A nanobody against an Achromobacter toxin-antitoxin protein

The target was an Achromobacter protein annotated as the cytotoxic translational repressor of a toxin-antitoxin stability system, or possibly one domain of it. The site was a largely helical surface mixing hydrophobic side chains with charged ones, mostly basic.

Target sequence: MYVINWAKKAVRQLLKLPVSDQRRILGEVAKLEAFPAMHNIKALSQHQYGFRLRIGAYRVLFDVATAVRIIDVQEVKRRDDNTY

Starting nanobody: QVQLVESGGGLVQAGGSLRLSCAASGFTSSIAVVWWYRQAPGKEREWVAAIFASVGVTWYADSVKGRFTISRDNAKNTVYLQMNSLKPEDTAVYYCNVLARVGPYDFDEYWGQGTQVTVSA

Backbone model:
């Protein structure tokens, strides 16, 4: 079972969102305690963060430290923030 | 039983200051986010400030940035809103709202009863 750590950048991004979205994102991120038993995560290649959690229009970017069972939530972004 | 009690409201002249308190009791799980919002009669709710409890990161609406400060006293389980340079437009009932974990994957909202702030010209 993993411990969820929130980076300050991710918290600042979260707090800018409507309260209903904050509640939904907090709930979905808490499910990462059961990593990797999830359906809405994806390992990322060629990216500064290891994984993405999809929550509707949002993506939560996170890293996993398997040896110490820590998940570092690094960013909370809208899907269109990363359009190339 | 969960309780949120706001206090510190009142009548103040424009340019004055007030400090609001939101005292939380009866929570069995961690508080995630505390919001302050305000509502004047006939107007929509306005979210004015927030604090993420675990790391102390804050947010402010543009209308209050630089004038209001949200802070938390973990020992007293109390959140404060310091309101400086008050304007008549700040007149409203102020509420605290708590988003807290209630289950492994569940968060719920709790509301206080509100405290009236009236700013005279």
């Amino acid at each position: 079972m993993y411990v969820i750590n929130w980076a300050k950048k991710a918290v600042r991004q979260l707090l800018k969102l409507p309260v209903s979205d904050q509640r939904r994102i907090l709930g979905e991120v808490a499910k990462l305690e059961a990593f990797p038993a999830m359906h809405n995560i994806k390992a990322l290649s060629q990216h500064q963060y290891g994984f993405r959690l999809r929550i509707g229009a949002y993506r939560v970017l996170f890293d996993v430290a398997t040896a110490v069972r820590i998940i570092d939530v690094q960013e909370v972004k809208r899907r269109d923030d990363n359009t190339y | 039983q969960v309780q949120l009690v706001e206090s510190g409201g009142g009548l103040v002249q424009a340019g004055g200051s007030l400090r609001l308190s939101c005292a939380a009791s009866g929570f069995t799980s961690s508080i995630a986010v505390v919001w302050w919002y305000r509502q004047a009669p006939g107007k929509e709710r306005e979210w004015v400030a927030a604090i993420f409890a675990s790391v102390g990161v804050t947010w402010y609406a543009d209308s209050v940035k630089g004038r209001f400060t949200i802070s938390r006293d973990n020992a007293k389980n109390t959140v404060y809103l310091q309101m400086n340079s008050l304007k008549p437009e700040d007149t409203a009932v102020y509420y605290c709202n708590v988003l807290a974990r209630v289950g492994p994957y569940d968060f719920d909202e709790y509301w206080g009863q509100g405290t009236q702030v009236t700013v005279s010209a």

The site ran from target W6 to E33. Residues are numbered sequentially along each chain, not by an antibody scheme. All structures and binding effects described here were predicted by computation, and none was measured. Each trial made one or two swaps in the baseline, meaning the best design up to that point.

Trial 1 combined W35Y in CDR1 with V55W in CDR2. W35 had rested against target V19 and Q22, hydrogen bonding to the latter, and V55 had touched target V11. Per the model, the pair probably impaired recognition, and both swaps were dropped. The variant could not be placed reliably on the target, and neither swap could be blamed alone.

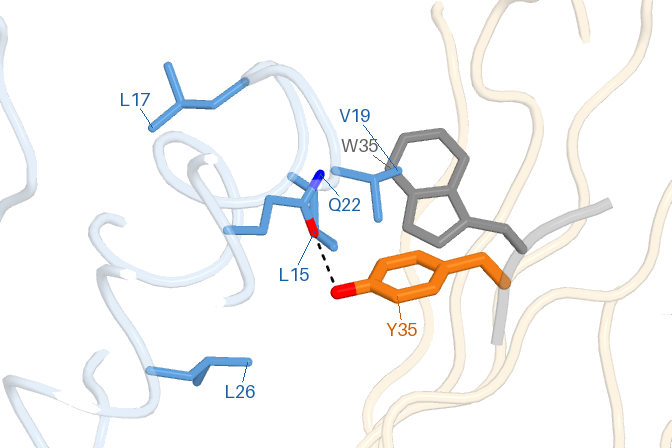
W35Y, with the old side chain in gray, the new one in orange and target residues, including V19 and Q22, in blue. Here and below, any dashes link polar atoms that lie close in one sampled model; a bond that most other predictions lack is treated as absent in the text.

Trial 2 made A32G in CDR1, where the alanine had grazed target L26. Predicted affinity turned out about the same, and the baseline stood. Glycine made no lasting contact, suggesting that the methyl group had contributed little.

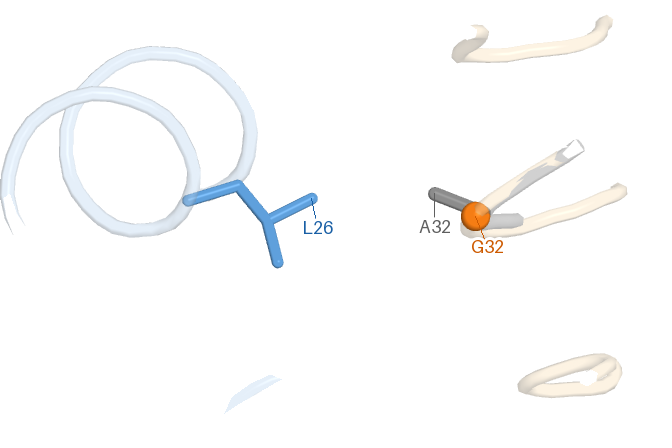
A32G beside target L26.

Trial 3 paired Y105D and E109Q in CDR3. Y105 had lain against target A30 and K31, and E109 against target V19. With these swaps, affinity was expected to stay roughly put, and neither was kept. The binder adopted a different pose, with D105 against target K16 and Q109 hydrogen bonded to target K8, so the result said little about the original contacts.

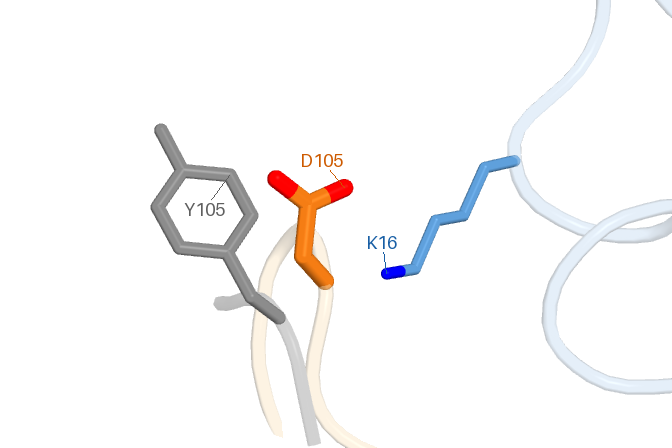
Y105D near target K16, with the old binder laid onto the new pose.

Trial 4 joined T58A in CDR2 to D108H in CDR3. T58 had made no steady contact, while D108 had formed a salt bridge with target R23. Carrying both, the binder was impaired in modelled binding and was set aside. No reliable pose emerged. Losing the negative charge could have mattered, but so could a change in CDR2.

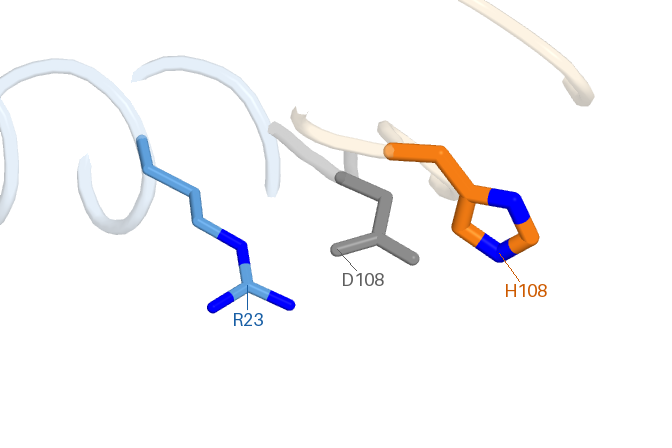
D108H near target R23, with the variant laid onto the earlier pose.

Trial 5 combined W35Y with Y105S. The old tryptophan had contacted target V19 and Q22, and the old tyrosine target A30 and K31. In this variant, the predicted hold on the target was far stronger, and it became the baseline. Y35 kept both contacts and the hydrogen bond to Q22, S105 touched only K31, and binder V33 eased away from target L15. Tyrosine may have supplied a ring and a polar group with less crowding, though this trial alone could not divide the credit. It also shifted suspicion for trial 1 toward V55W.

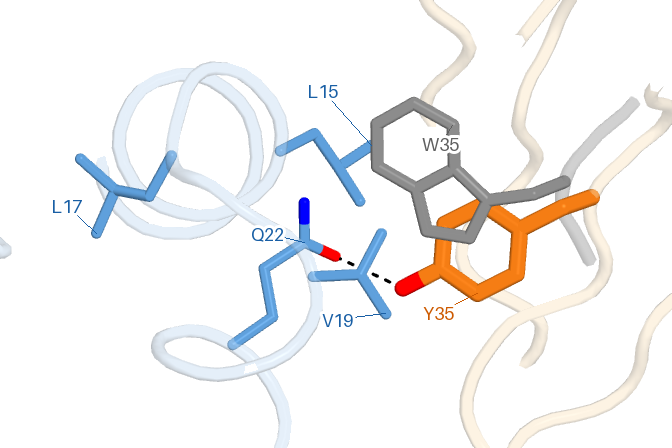
W35Y among target L15, V19 and Q22.

Trial 6 made V33I in CDR1 and V55I in CDR2. V33 had only brushed target L15 and L26, and V55 had sat against target V11. Per the model, the swaps probably enhanced recognition, and both entered the baseline. I33 now packed against L15 and L26, while I55 reached target K8 as well as V11. An extra carbon apiece plausibly filled small gaps, although the two effects were not separated.

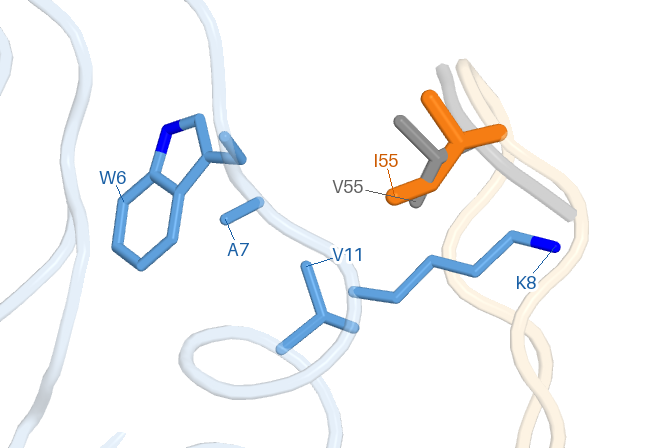
V55I with target W6, A7, K8 and V11.

Trial 7 made Y35L, replacing the ring that lay against target V19 and hydrogen bonded to Q22. Computed affinity turned out far lower, so tyrosine stayed. There was no dependable pose to inspect, but leucine lacks both the flat ring and the hydrogen bonding group that tyrosine and tryptophan share.

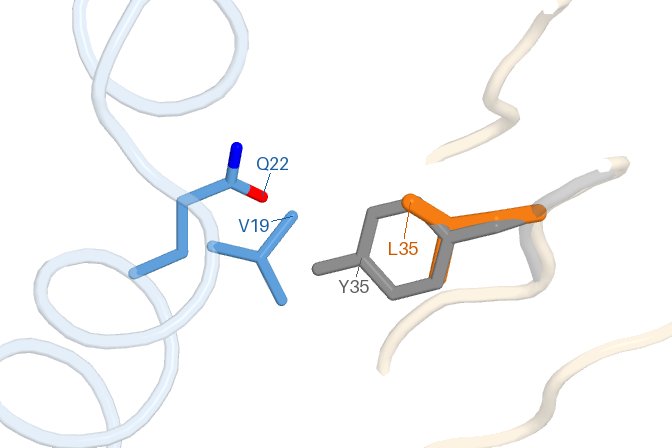
Y35L near target V19 and Q22, with the variant laid onto the earlier pose.

Trial 8 made F52W in CDR2. F52 had occupied a hydrophobic patch formed by target W6, V11, L14 and L26. Affinity was predicted to decrease, and the swap was dropped. Tryptophan touched the same residues, but contacts shifted elsewhere. Binder W47, V57 and N97 gained contacts with target V19, L15 and R23 respectively, while Y35 lost its packing against target Q22, and L99 and the F107 backbone let go of R23. The larger ring probably nudged the binder into a poorer fit.

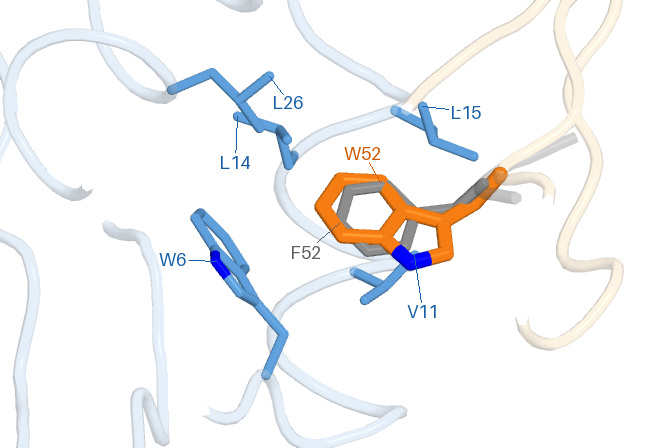
F52W among target W6, V11, L14 and L26.

Trial 9 made L99N in CDR3, where leucine had leaned on target R23 and L26. Carrying it, the binder fell below the baseline in predicted binding, and leucine was retained. N99 touched only R23, which lost its salt bridge to binder D108 and its hydrogen bond to the F107 backbone. New packing by binder A32 and E109 evidently did not compensate. A nonpolar side chain probably suited the hydrocarbon stem of the arginine better.

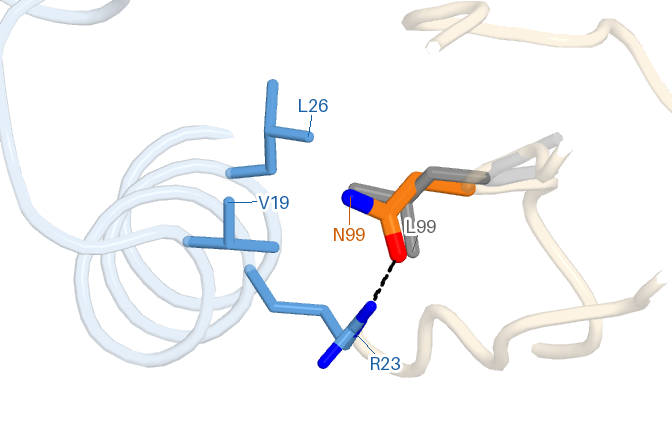
L99N with target V19, R23 and L26.

Trial 10 made D108S, replacing the aspartate paired with target R23. The modelled hold on the target was essentially unchanged, and the baseline kept D108. Serine found no steady partner, and binder L99 slipped off target L26. The salt bridge therefore seemed to be worth little, as is common when water competes for both charges.

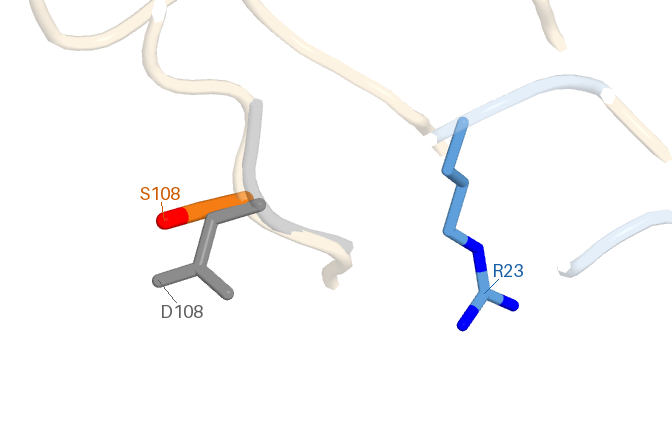
D108S beside target R23.

Trial 11 combined Y35W and D108P. Y35 had engaged target V19 and Q22, and D108 target R23. Per the model, the combination probably weakened recognition, and it was discarded. W35 reproduced the tyrosine's contacts, whereas P108 scarcely reached R23. Binder F52 lost target L26, and F107 gained target A30. Either the bulkier ring or proline's constraint on the CDR3 backbone could have been responsible.

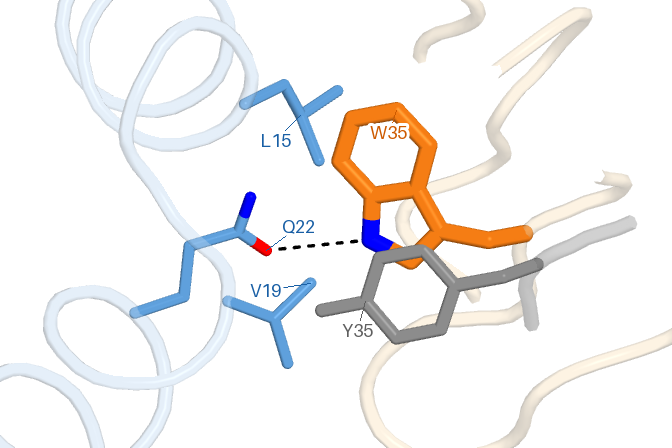
Y35W with target L15, V19 and Q22.

Trial 12 made F52V at the phenylalanine that covered target W6, V11, L14 and L26. Predicted affinity came out far lower, and F52 stayed. The model settled on no trustworthy pose. Valine was probably too short to span the patch, and together with trial 8 this pointed to a narrow preference in size.

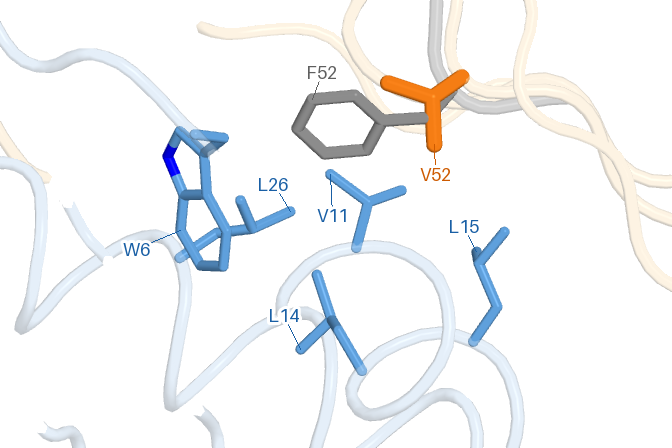
F52V among target W6, V11, L14 and L26.

Trial 13 made R101W and D108W in CDR3, whose old residues had formed salt bridges with target E33 and R23 respectively. Affinity was expected to fall, and neither swap was kept. W101 lay against target L26 and A30, and W108 had no steady contact. Binder F107 gained packing against R23, but I33, Y35 and L99 each lost some of theirs. The added bulk may have disturbed the interface, on top of removing the charge pairs.

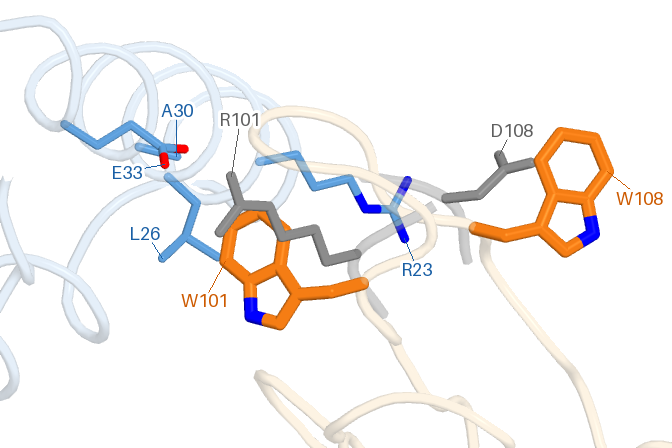
R101W and D108W with target R23, L26, A30 and E33.

Trial 14 made L99M at the leucine touching target R23 and L26. Carrying methionine, the binder was improved in computed binding and became the baseline. M99 packed against R23 alone, and the backbone hydrogen bond from binder F107 to R23 disappeared, so the contacts did not explain the gain. A flexible, unbranched chain may simply have fitted more comfortably beside the arginine.

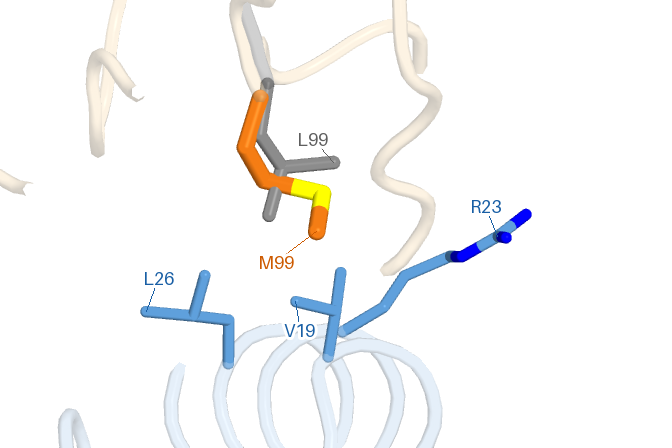
L99M with target V19, R23 and L26.

Trial 15 paired Y35W with M99L. Y35 had contacted target V19 and Q22, and M99 target R23. In this variant, the predicted hold was far weaker, and the baseline stood. L99 regained target L26, while W35 kept the packing but lacked the hydrogen bond to Q22. The drop was larger than the gain in trial 14, suggesting that tryptophan carried a cost of its own.

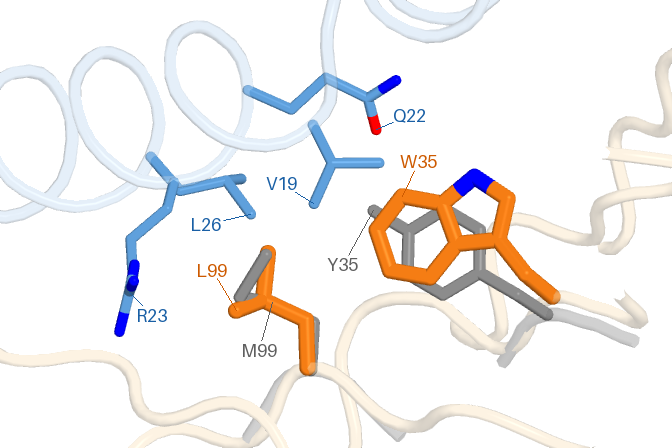
Y35W and M99L with target V19, Q22, R23 and L26.

Trial 16 made A32I at the alanine that just reached target L26. Per the model, the swap probably impaired recognition severely, and it was rejected. I32 packed against L26 and binder F107 gained target A30, but the salt bridge from D108 to target R23 broke. Since glycine had been tolerated here and that bridge had seemed dispensable, crowding by the branched side chain was the likelier cause.

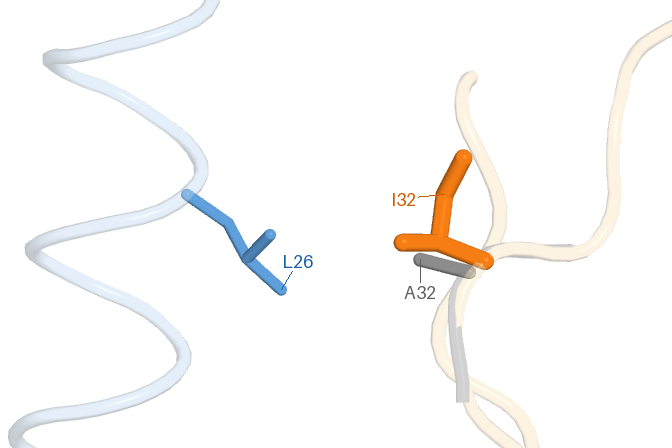
A32I beside target L26.

Trial 17 made M99D, replacing the methionine alongside target R23. Modelled affinity turned out far lower, and methionine stayed. No credible pose was found, despite the prospect of pairing opposite charges. As with asparagine, a short polar group probably could not replace nonpolar packing, and stripping water from a carboxylate is costly.

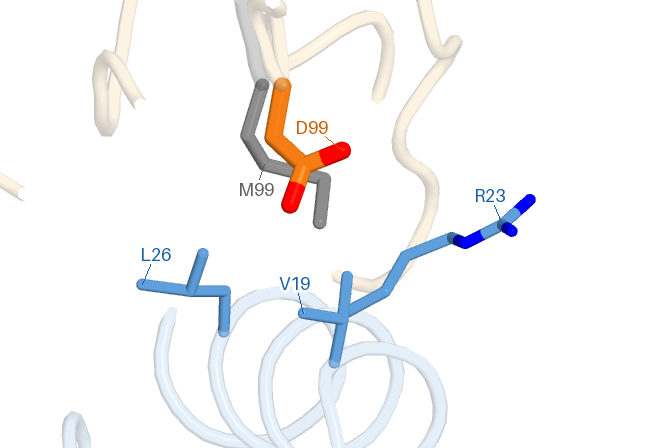
M99D near target V19, R23 and L26, with the variant laid onto the earlier pose.

Trial 18 made S105Y, where serine had touched target K31. Affinity was predicted to stay about level, and serine remained. Tyrosine added a contact with target A30 to no evident benefit. This indifference suggested that W35Y had supplied most of the gain in trial 5.

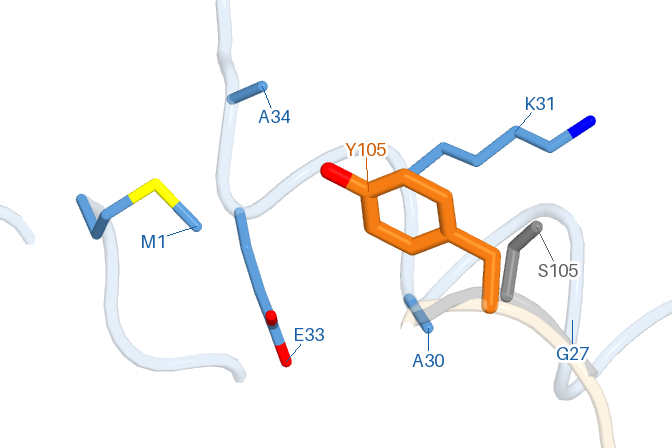
S105Y with target G27, A30, K31 and E33.

The best design was that of trial 14, which carried V33I, W35Y, V55I, L99M and Y105S. It was predicted to bind far better than the start, and its interface was modelled with confidence.

Final nanobody: QVQLVESGGGLVQAGGSLRLSCAASGFTSSIAIVYWYRQAPGKEREWVAAIFASIGVTWYADSVKGRFTISRDNAKNTVYLQMNSLKPEDTAVYYCNVMARVGPSDFDEYWGQGTQVTVSA

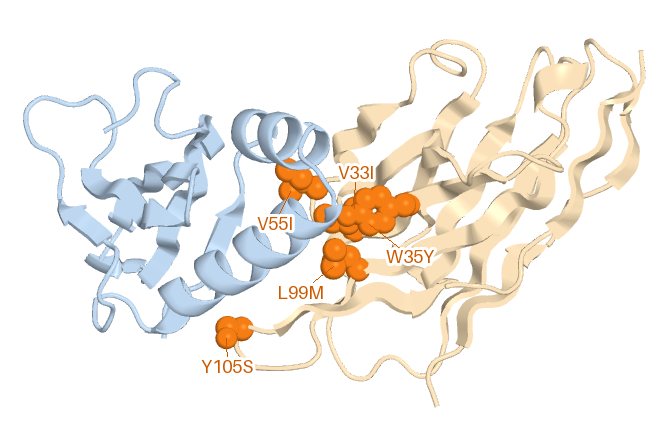
The final complex, with the target in pale blue, the binder in pale orange and the side chains that differ from the start as orange spheres.

Overall, the predictions favored closely sized, mostly nonpolar side chains against this target. The clearest preferences in the binder were tyrosine at 35, packing against target V19 and hydrogen bonding to Q22, phenylalanine at 52 on target W6, V11 and L14, and methionine at 99 along target R23. Isoleucines at 33 and 55 were favored as a pair. Binder V57, W59 and F107 added packing and R101 paired with target E33, but none was tested alone. Position 105 accepted serine or tyrosine, and 108 accepted aspartate or serine.

The predictions argued against leucine or tryptophan at 35, valine or tryptophan at 52, short polar or acidic residues at 99, and bulk at 32, where alanine or glycine sufficed. Tryptophan at 55, 101 or 108 and histidine or proline at 108 appeared only in unfavorable pairs, so they remained suspect. Extra contacts were a poor guide to predicted binding, which seemed to depend more on how well each side chain fitted its space.